Q: The target is an anti-sigma factor antagonist from Actinocatenispora: MSRPTFELARADRDELAVLTVSGDIDVDTAWRLREELTTALAERDAVVEMSGVDFLDSTGLGVLVAGYQQGRNSGHRLAIAAAPRRVLDILELTQLTTIFNLYPDLDEAIEALLGSASSAG

The starting design is a 70-residue minibinder: SKEEGILEIFDDFEAFAPIMYNVSAVLKRLAKREKDPEVKRLYEEAYEAVNMAPLEWLRRKMEEVKRAAQ

Modelled complex:
């Protein structure tokens, strides 16, 4: 009996969109994360919490790239929280660790974005 | 500039990654259904190549941009 492995939830904190994603980000699922992430980044800073991600390929990486570009276009920041080793390996391979804002956990990402927004105020 | 270069790289990646994604989806399904282990291995190798090529392309482009900025 197969179960869905992909889950995506949004629960905003203050002025931040917080997207929690788990399972496989691949050909069948990436479009959902892409839509939610780019929609959120059109409006506000966003954090993607990735601790539950089991698999990410080039299509999933494309979603993160699309989010980054949407944020640049709308003046909002993307942070990636709790990326597991597999995700970090791909970001290191493609030399994107210096481009994306990476944090070890959700609380640190939230504090960093809220702190910067406060000082930019 | 470096930032304009990165954004152009990202535009190019987004333009071709969906094409590779559709091919990889087909290969993944073919491999899953295949009962002949040699044919299954060919599909799996093709799947890995299709997934890895955009990543290697991106790695090289990002390395070029970062090197040019030094």
């Amino acid at each position: 009996m197969s179960r869905p492995t992909f889950e995506l939830a949004r629960a905003d904190r203050d002025e931040l969109a917080v997207l929690t994603v788990s399972g496989d980000i691949d050909v069948d699922t990436a479009w959902r994360l892409r839509e939610e992430l780019t929609t959120a980044l059109a409006e506000r800073d966003a954090v993607v919490e990735m601790s539950g991600v089991d698999f990410l390929d080039s299509t999933g990486l494309g979603v993160l790239v699309a989010g980054y570009q949407q944020g640049r276009n709308s003046g909002h920041r993307l942070a990636i929280a709790a990326a597991p080793r597999r995700v970090l390996d791909i970001l290191e391979l493609t030399q994107l660790t210096t481009i994306f804002n990476l944090y070890p956990d959700l609380d640190e990402a939230i504090e960093a974005l809220l702190g910067s927004a406060s000082s930019a105020g | 500039s470096k930032e304009e270069g990165i954004l152009e790289i990202f535009d190019d990646f987004e333009a071709f990654a969906p094409i590779m994604y559709n091919v990889s989806a087909v290969l993944k399904r073919l491999a899953k259904r295949e009962k002949d282990p040699e044919v299954k291995r060919l599909y799996e190798e093709a799947y890995e190549a299709v997934n890895m090529a955009p990543l290697e392309w991106l790695r090289r482009k990002m390395e070029e941009v970062k090197r040019a900025a030094q």

Where do they meet?

A: Binder helix 1 lies along the target helix bearing G62, V65, A66, Y68 and Q69, and reaches R34 and the loop residues D26 and V27. Binder helix 2 covers the target's D57 and S58 and a largely nonpolar patch of I90, L93, T94, L96 and I99. All structures and outcomes here are computed rather than measured. Each design is compared with the best so far, called the template.

Q: What does F to L at binder position 10 do?

A: The design ranks about the same, so the template stays. On helix 1, F10 rests against the target's V65, Y68, Q69, L96 and I99. Leucine keeps only V65 and Y68, but binder I6 now reaches I99, which may compensate.

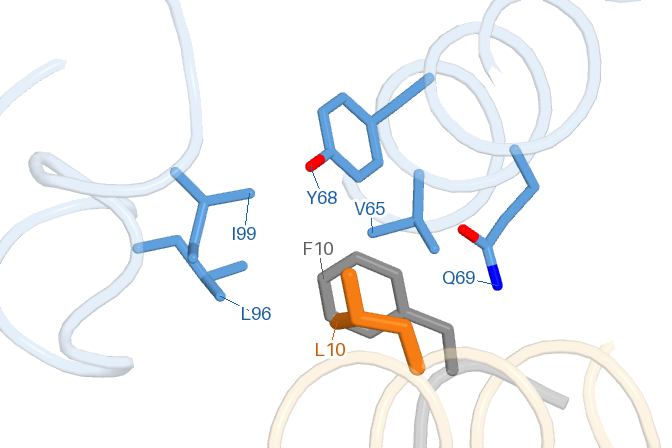
F to L at position 10, with the old side chain gray, the new one orange, and target V65, Y68, Q69, L96 and I99 blue. These views use one predicted model apiece and draw its polar contacts as dashes; a bond that most other predictions lack is treated as absent in the text.

Q: And N to H at position 51?

A: It is predicted to bind worse, and asparagine stays. Either side chain on helix 2 touches the target's D57, but histidine loses the hydrogen bond to target S58, suggesting that this bond matters.

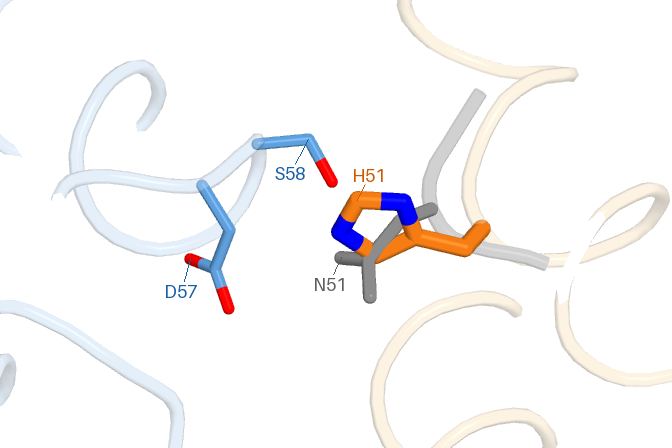
N to H at position 51, beside target D57 and S58.

Q: What about F to H at position 10, K to S at 28 and M to I at 52 together?

A: That design ranks far lower and is set aside. In the template, F10 covers nonpolar target surface, K28 forms a salt bridge with target D26, and M52 has no stable contact. The variant cannot be placed reliably on the target, and no single substitution can be blamed.

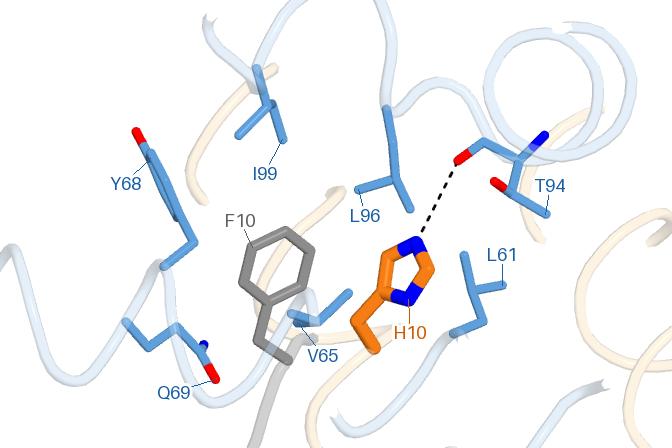
F to H at position 10, near target V65, Y68, Q69, L96 and I99.

Q: How does M to Y at position 62 fare?

A: By the model, it is much less likely to bind, so methionine remains. M62, on helix 2, nestles against the target's L96 and I99. A rigid ring may not fit where a flexible chain does, but the variant's placement is too uncertain to tell.

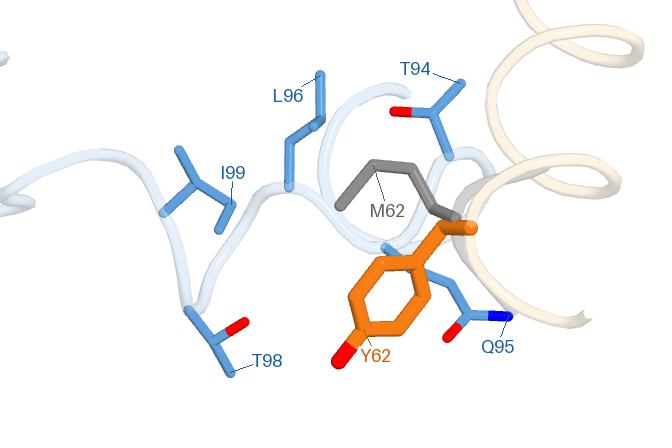
M to Y at position 62, overlaid on the template's pose, near target Q95, L96 and I99.

Q: And L to E at position 42?

A: The ranking is essentially unchanged, and the substitution is not kept. Neither residue at this helix 2 position makes lasting contact with the target.

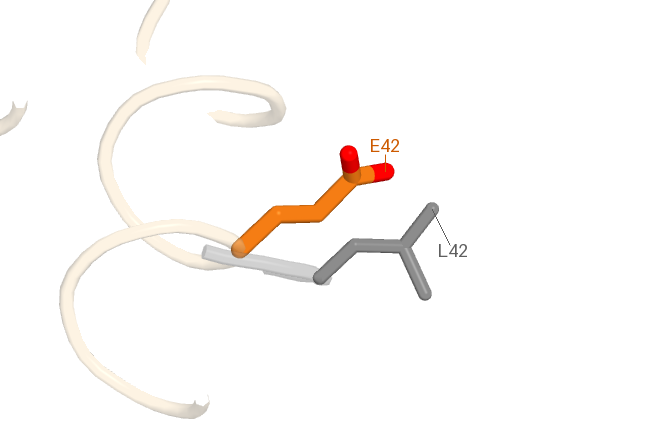
L to E at position 42, with no target residue close enough to draw.

Q: What comes of S to P at position 24?

A: It is computed to be neutral, leaving the template as it is. Serine only grazes the target's V27, and proline makes no regular contact. Proline often strains a helix, but no net cost shows here in helix 1.

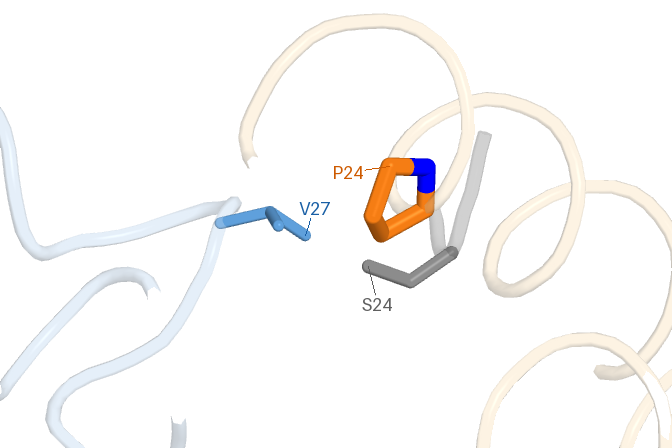
S to P at position 24, near target V27.

Q: What about combining F to L at position 10, E to L at 14 and Y to A at 21?

A: This design ranks higher and becomes the template. All these positions are on helix 1. L10 touches the target's V65, Y68 and Q69. Position 14 gives up a salt bridge to target R34 and a hydrogen bond to the A66 backbone, and its leucine lies over G62, V65, A66 and Q69, a mostly nonpolar surface that plausibly suits it. A21 keeps target T59 but loses tyrosine's hold on V27. Leucine at 10 is neutral alone, which points toward the other substitutions without separating them.

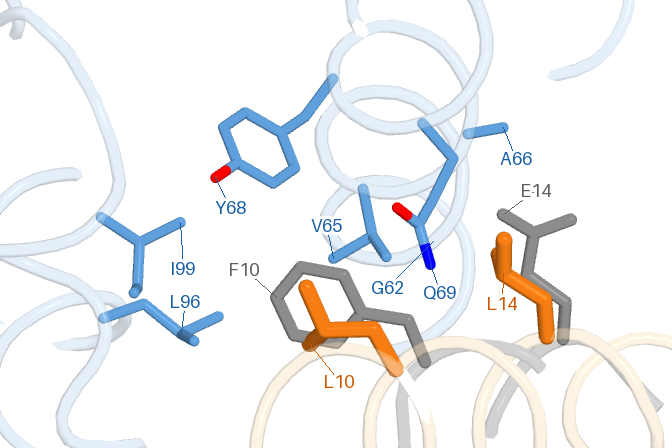
F to L at position 10 and E to L at 14, with target G62, V65, A66, Y68 and Q69.

Q: What does L to S at position 55 do?

A: It is predicted to bind far worse, so leucine stays. L55, on helix 2, sits against the target's S58, L93 and T94. Serine hydrogen-bonds to S58 but gives up that packing, apparently a poor trade. Distant contacts go too, including binder K28's salt bridge to target D26 and binder Y47's hydrogen bond to target D57.

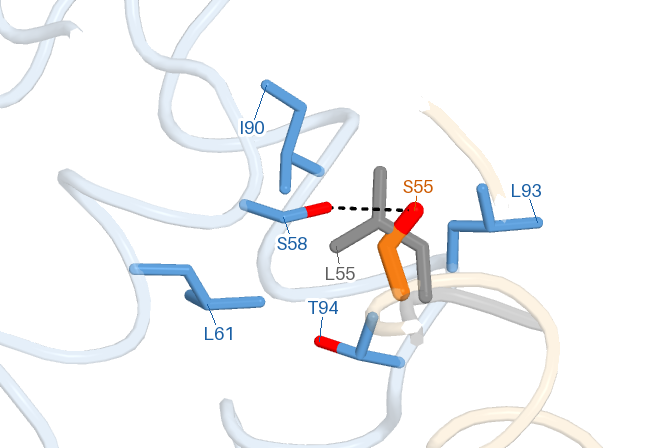
L to S at position 55, with target S58, L61, I90, L93 and T94.

Q: And P to D at position 18?

A: The substitution is computed to be favorable and joins the template. Proline has no consistent target contact, whereas aspartate forms a salt bridge with the target's R34, the former partner of binder E14. That charge pairing probably explains the gain, though removing a proline may also steady helix 1.

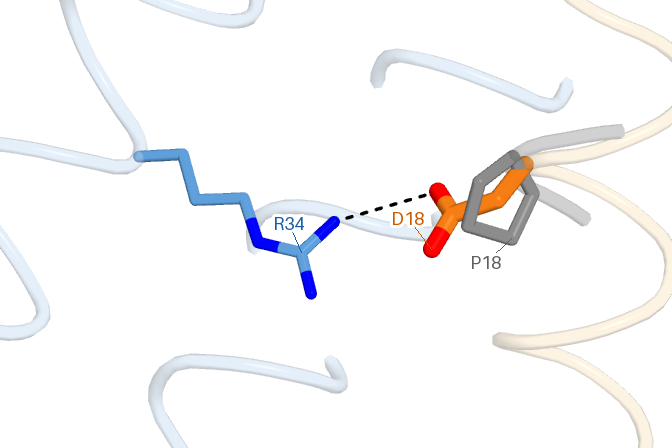
P to D at position 18, beside target R34.

Q: How does L to W at position 10 fare?

A: It ranks far lower, and leucine is retained. Tryptophan keeps the target's V65, Y68 and Q69 and adds L96 and I99. However, binder I6 loses target I99, binder L7 loses target R72, and D18's salt bridge breaks. Since phenylalanine is tolerated here earlier, the larger ring may be displacing its neighbors.

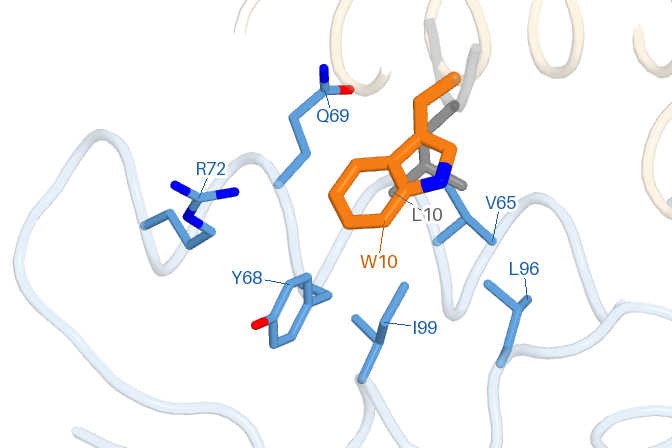
L to W at position 10, with target V65, Y68, Q69, R72, L96 and I99.

Q: What about L to A at position 7?

A: The design is about as likely to bind, by the model, and the template stands. This helix 1 residue stops touching the target's R72, seemingly at little cost. Its hydrogen bond to target Q69 comes from the backbone and survives.

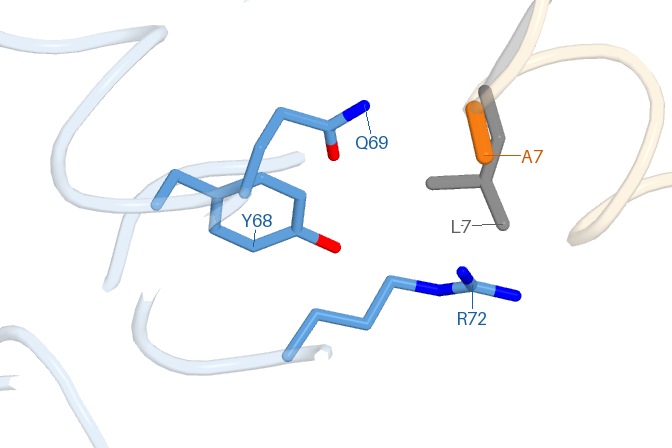
L to A at position 7, near target Y68, Q69 and R72.

Q: And A to Y at position 21?

A: Restoring tyrosine is computed to be unfavorable, so alanine stays. Alanine merely brushes the target's V27 and T59, while tyrosine presses against both and hydrogen-bonds to the V27 backbone. Far away, binder K66 trades target Q95 for T98. The contacts do not clearly explain the result, but it suggests that alanine contributes to the earlier combined gain.

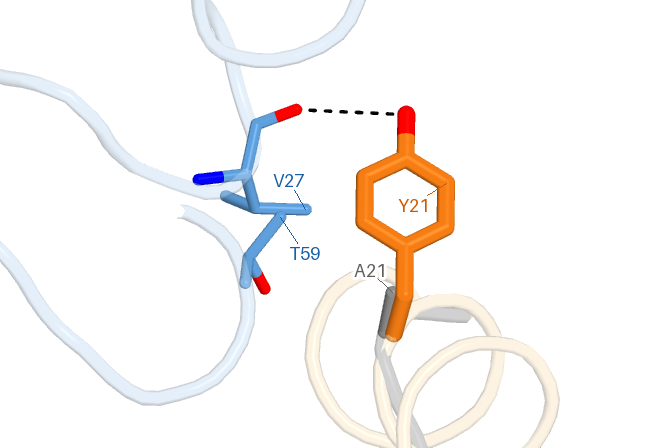
A to Y at position 21, beside target V27 and T59.

Q: What happens with L to R at position 55?

A: The model makes it less likely to bind, and it is dropped. Leucine fits against the target's S58 and T94, whereas arginine only skims these and L56, L61 and I90. Binder M62 and K66 also lose contacts. As with serine, a polar side chain seems ill suited to this largely nonpolar spot.

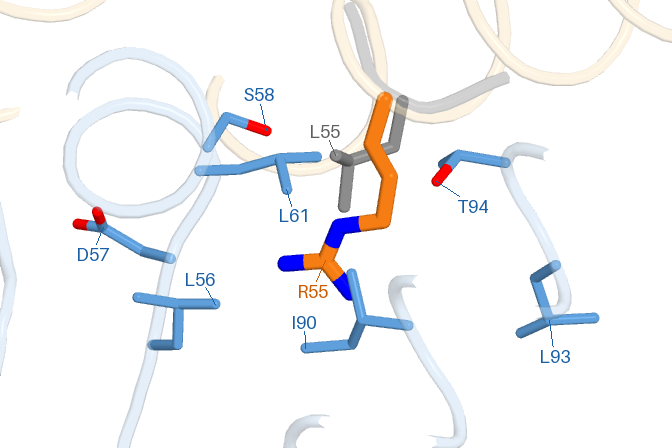
L to R at position 55, with target L56, S58, L61, I90 and T94.

Q: And L to T at position 58?

A: It ranks level with the template and is not adopted. Threonine on helix 2 touches the target's T94 and L96 just as leucine does, so a smaller side chain appears sufficient.

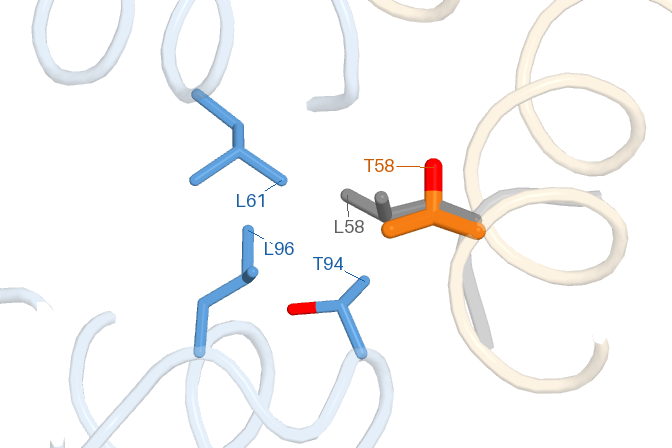
L to T at position 58, near target L61, T94 and L96.

Q: What does E to R at position 63 do?

A: Predicted binding hardly changes, and glutamate stays. Its hydrogen bond from helix 2 to the target's Q95 gives way to arginine packing against the same residue. That partner is uncharged, which may be why either charge serves.

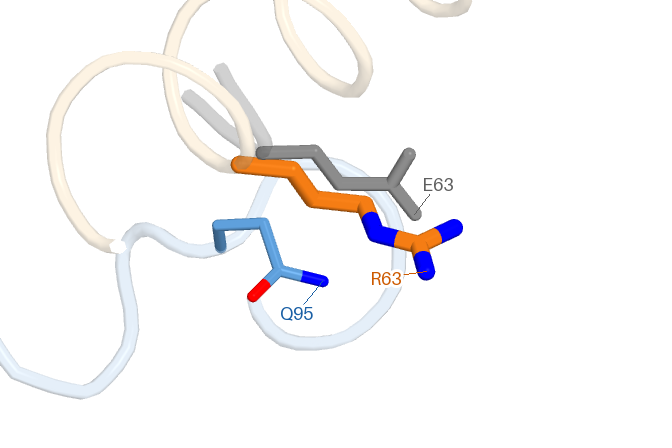
E to R at position 63, beside target Q95.

Q: How about S to M at position 24?

A: This design is predicted to bind better and becomes the template. Serine has no stable contact here, while the longer methionine reaches the target's D57 and T59. The added packing seems to outweigh losses elsewhere, such as binder L7 against target R72 and binder P54 against target S58.

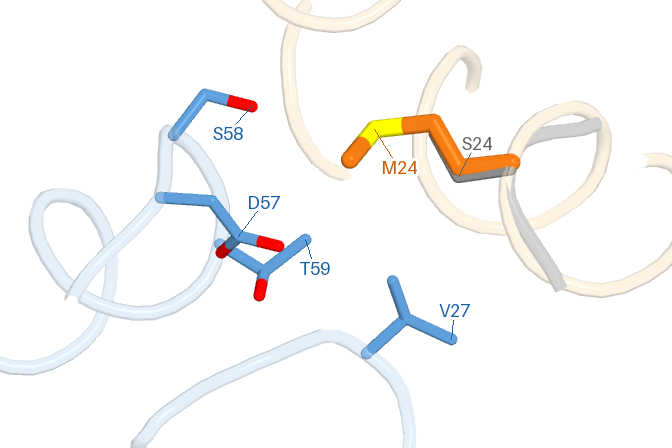
S to M at position 24, with target V27, D57, S58 and T59.

Q: Which design is best overall?

A: That one, which ranks far higher than the start. It carries F to L at position 10, E to L at 14, P to D at 18, Y to A at 21 and S to M at 24.

Its sequence is: SKEEGILEILDDFLAFADIMANVMAVLKRLAKREKDPEVKRLYEEAYEAVNMAPLEWLRRKMEEVKRAAQ

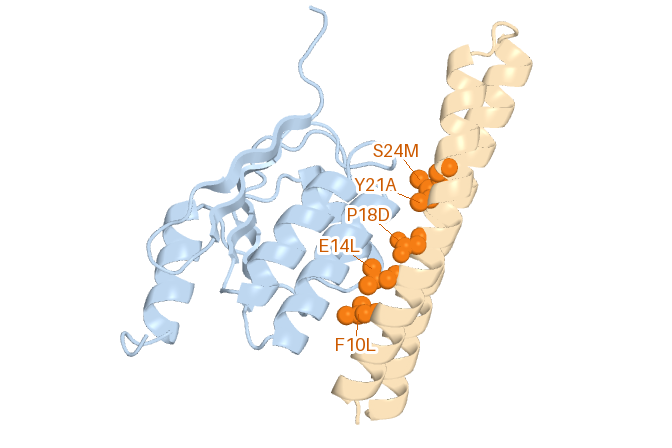
The final complex, with the target pale blue, the binder pale orange, and side chains that differ from the start as orange spheres.

Q: What does this target want from a binder?

A: On helix 1, the predictions favor nonpolar L10, F13 and L14 around the target's V65, although F13 is never varied and L14 never tried alone. They also favor an acidic residue at 18 facing target R34, a small one at 21, and a long, flexible one at 24 reaching target D57 and T59. Binder K28 pairs with the target's acidic D26 and D28.

On helix 2, they favor asparagine at 51 to hydrogen-bond with target S58, leucine at 55 against target I90 and T94, and methionine at 62 against target L96. Binder positions 7, 42, 58 and 63 tolerate the substitutions tried.

The predictions argue against tryptophan at 10, tyrosine at 21 or 62, histidine at 51, and polar or charged residues at 55. A larger side chain can touch more of this target and still leave the design ranking lower.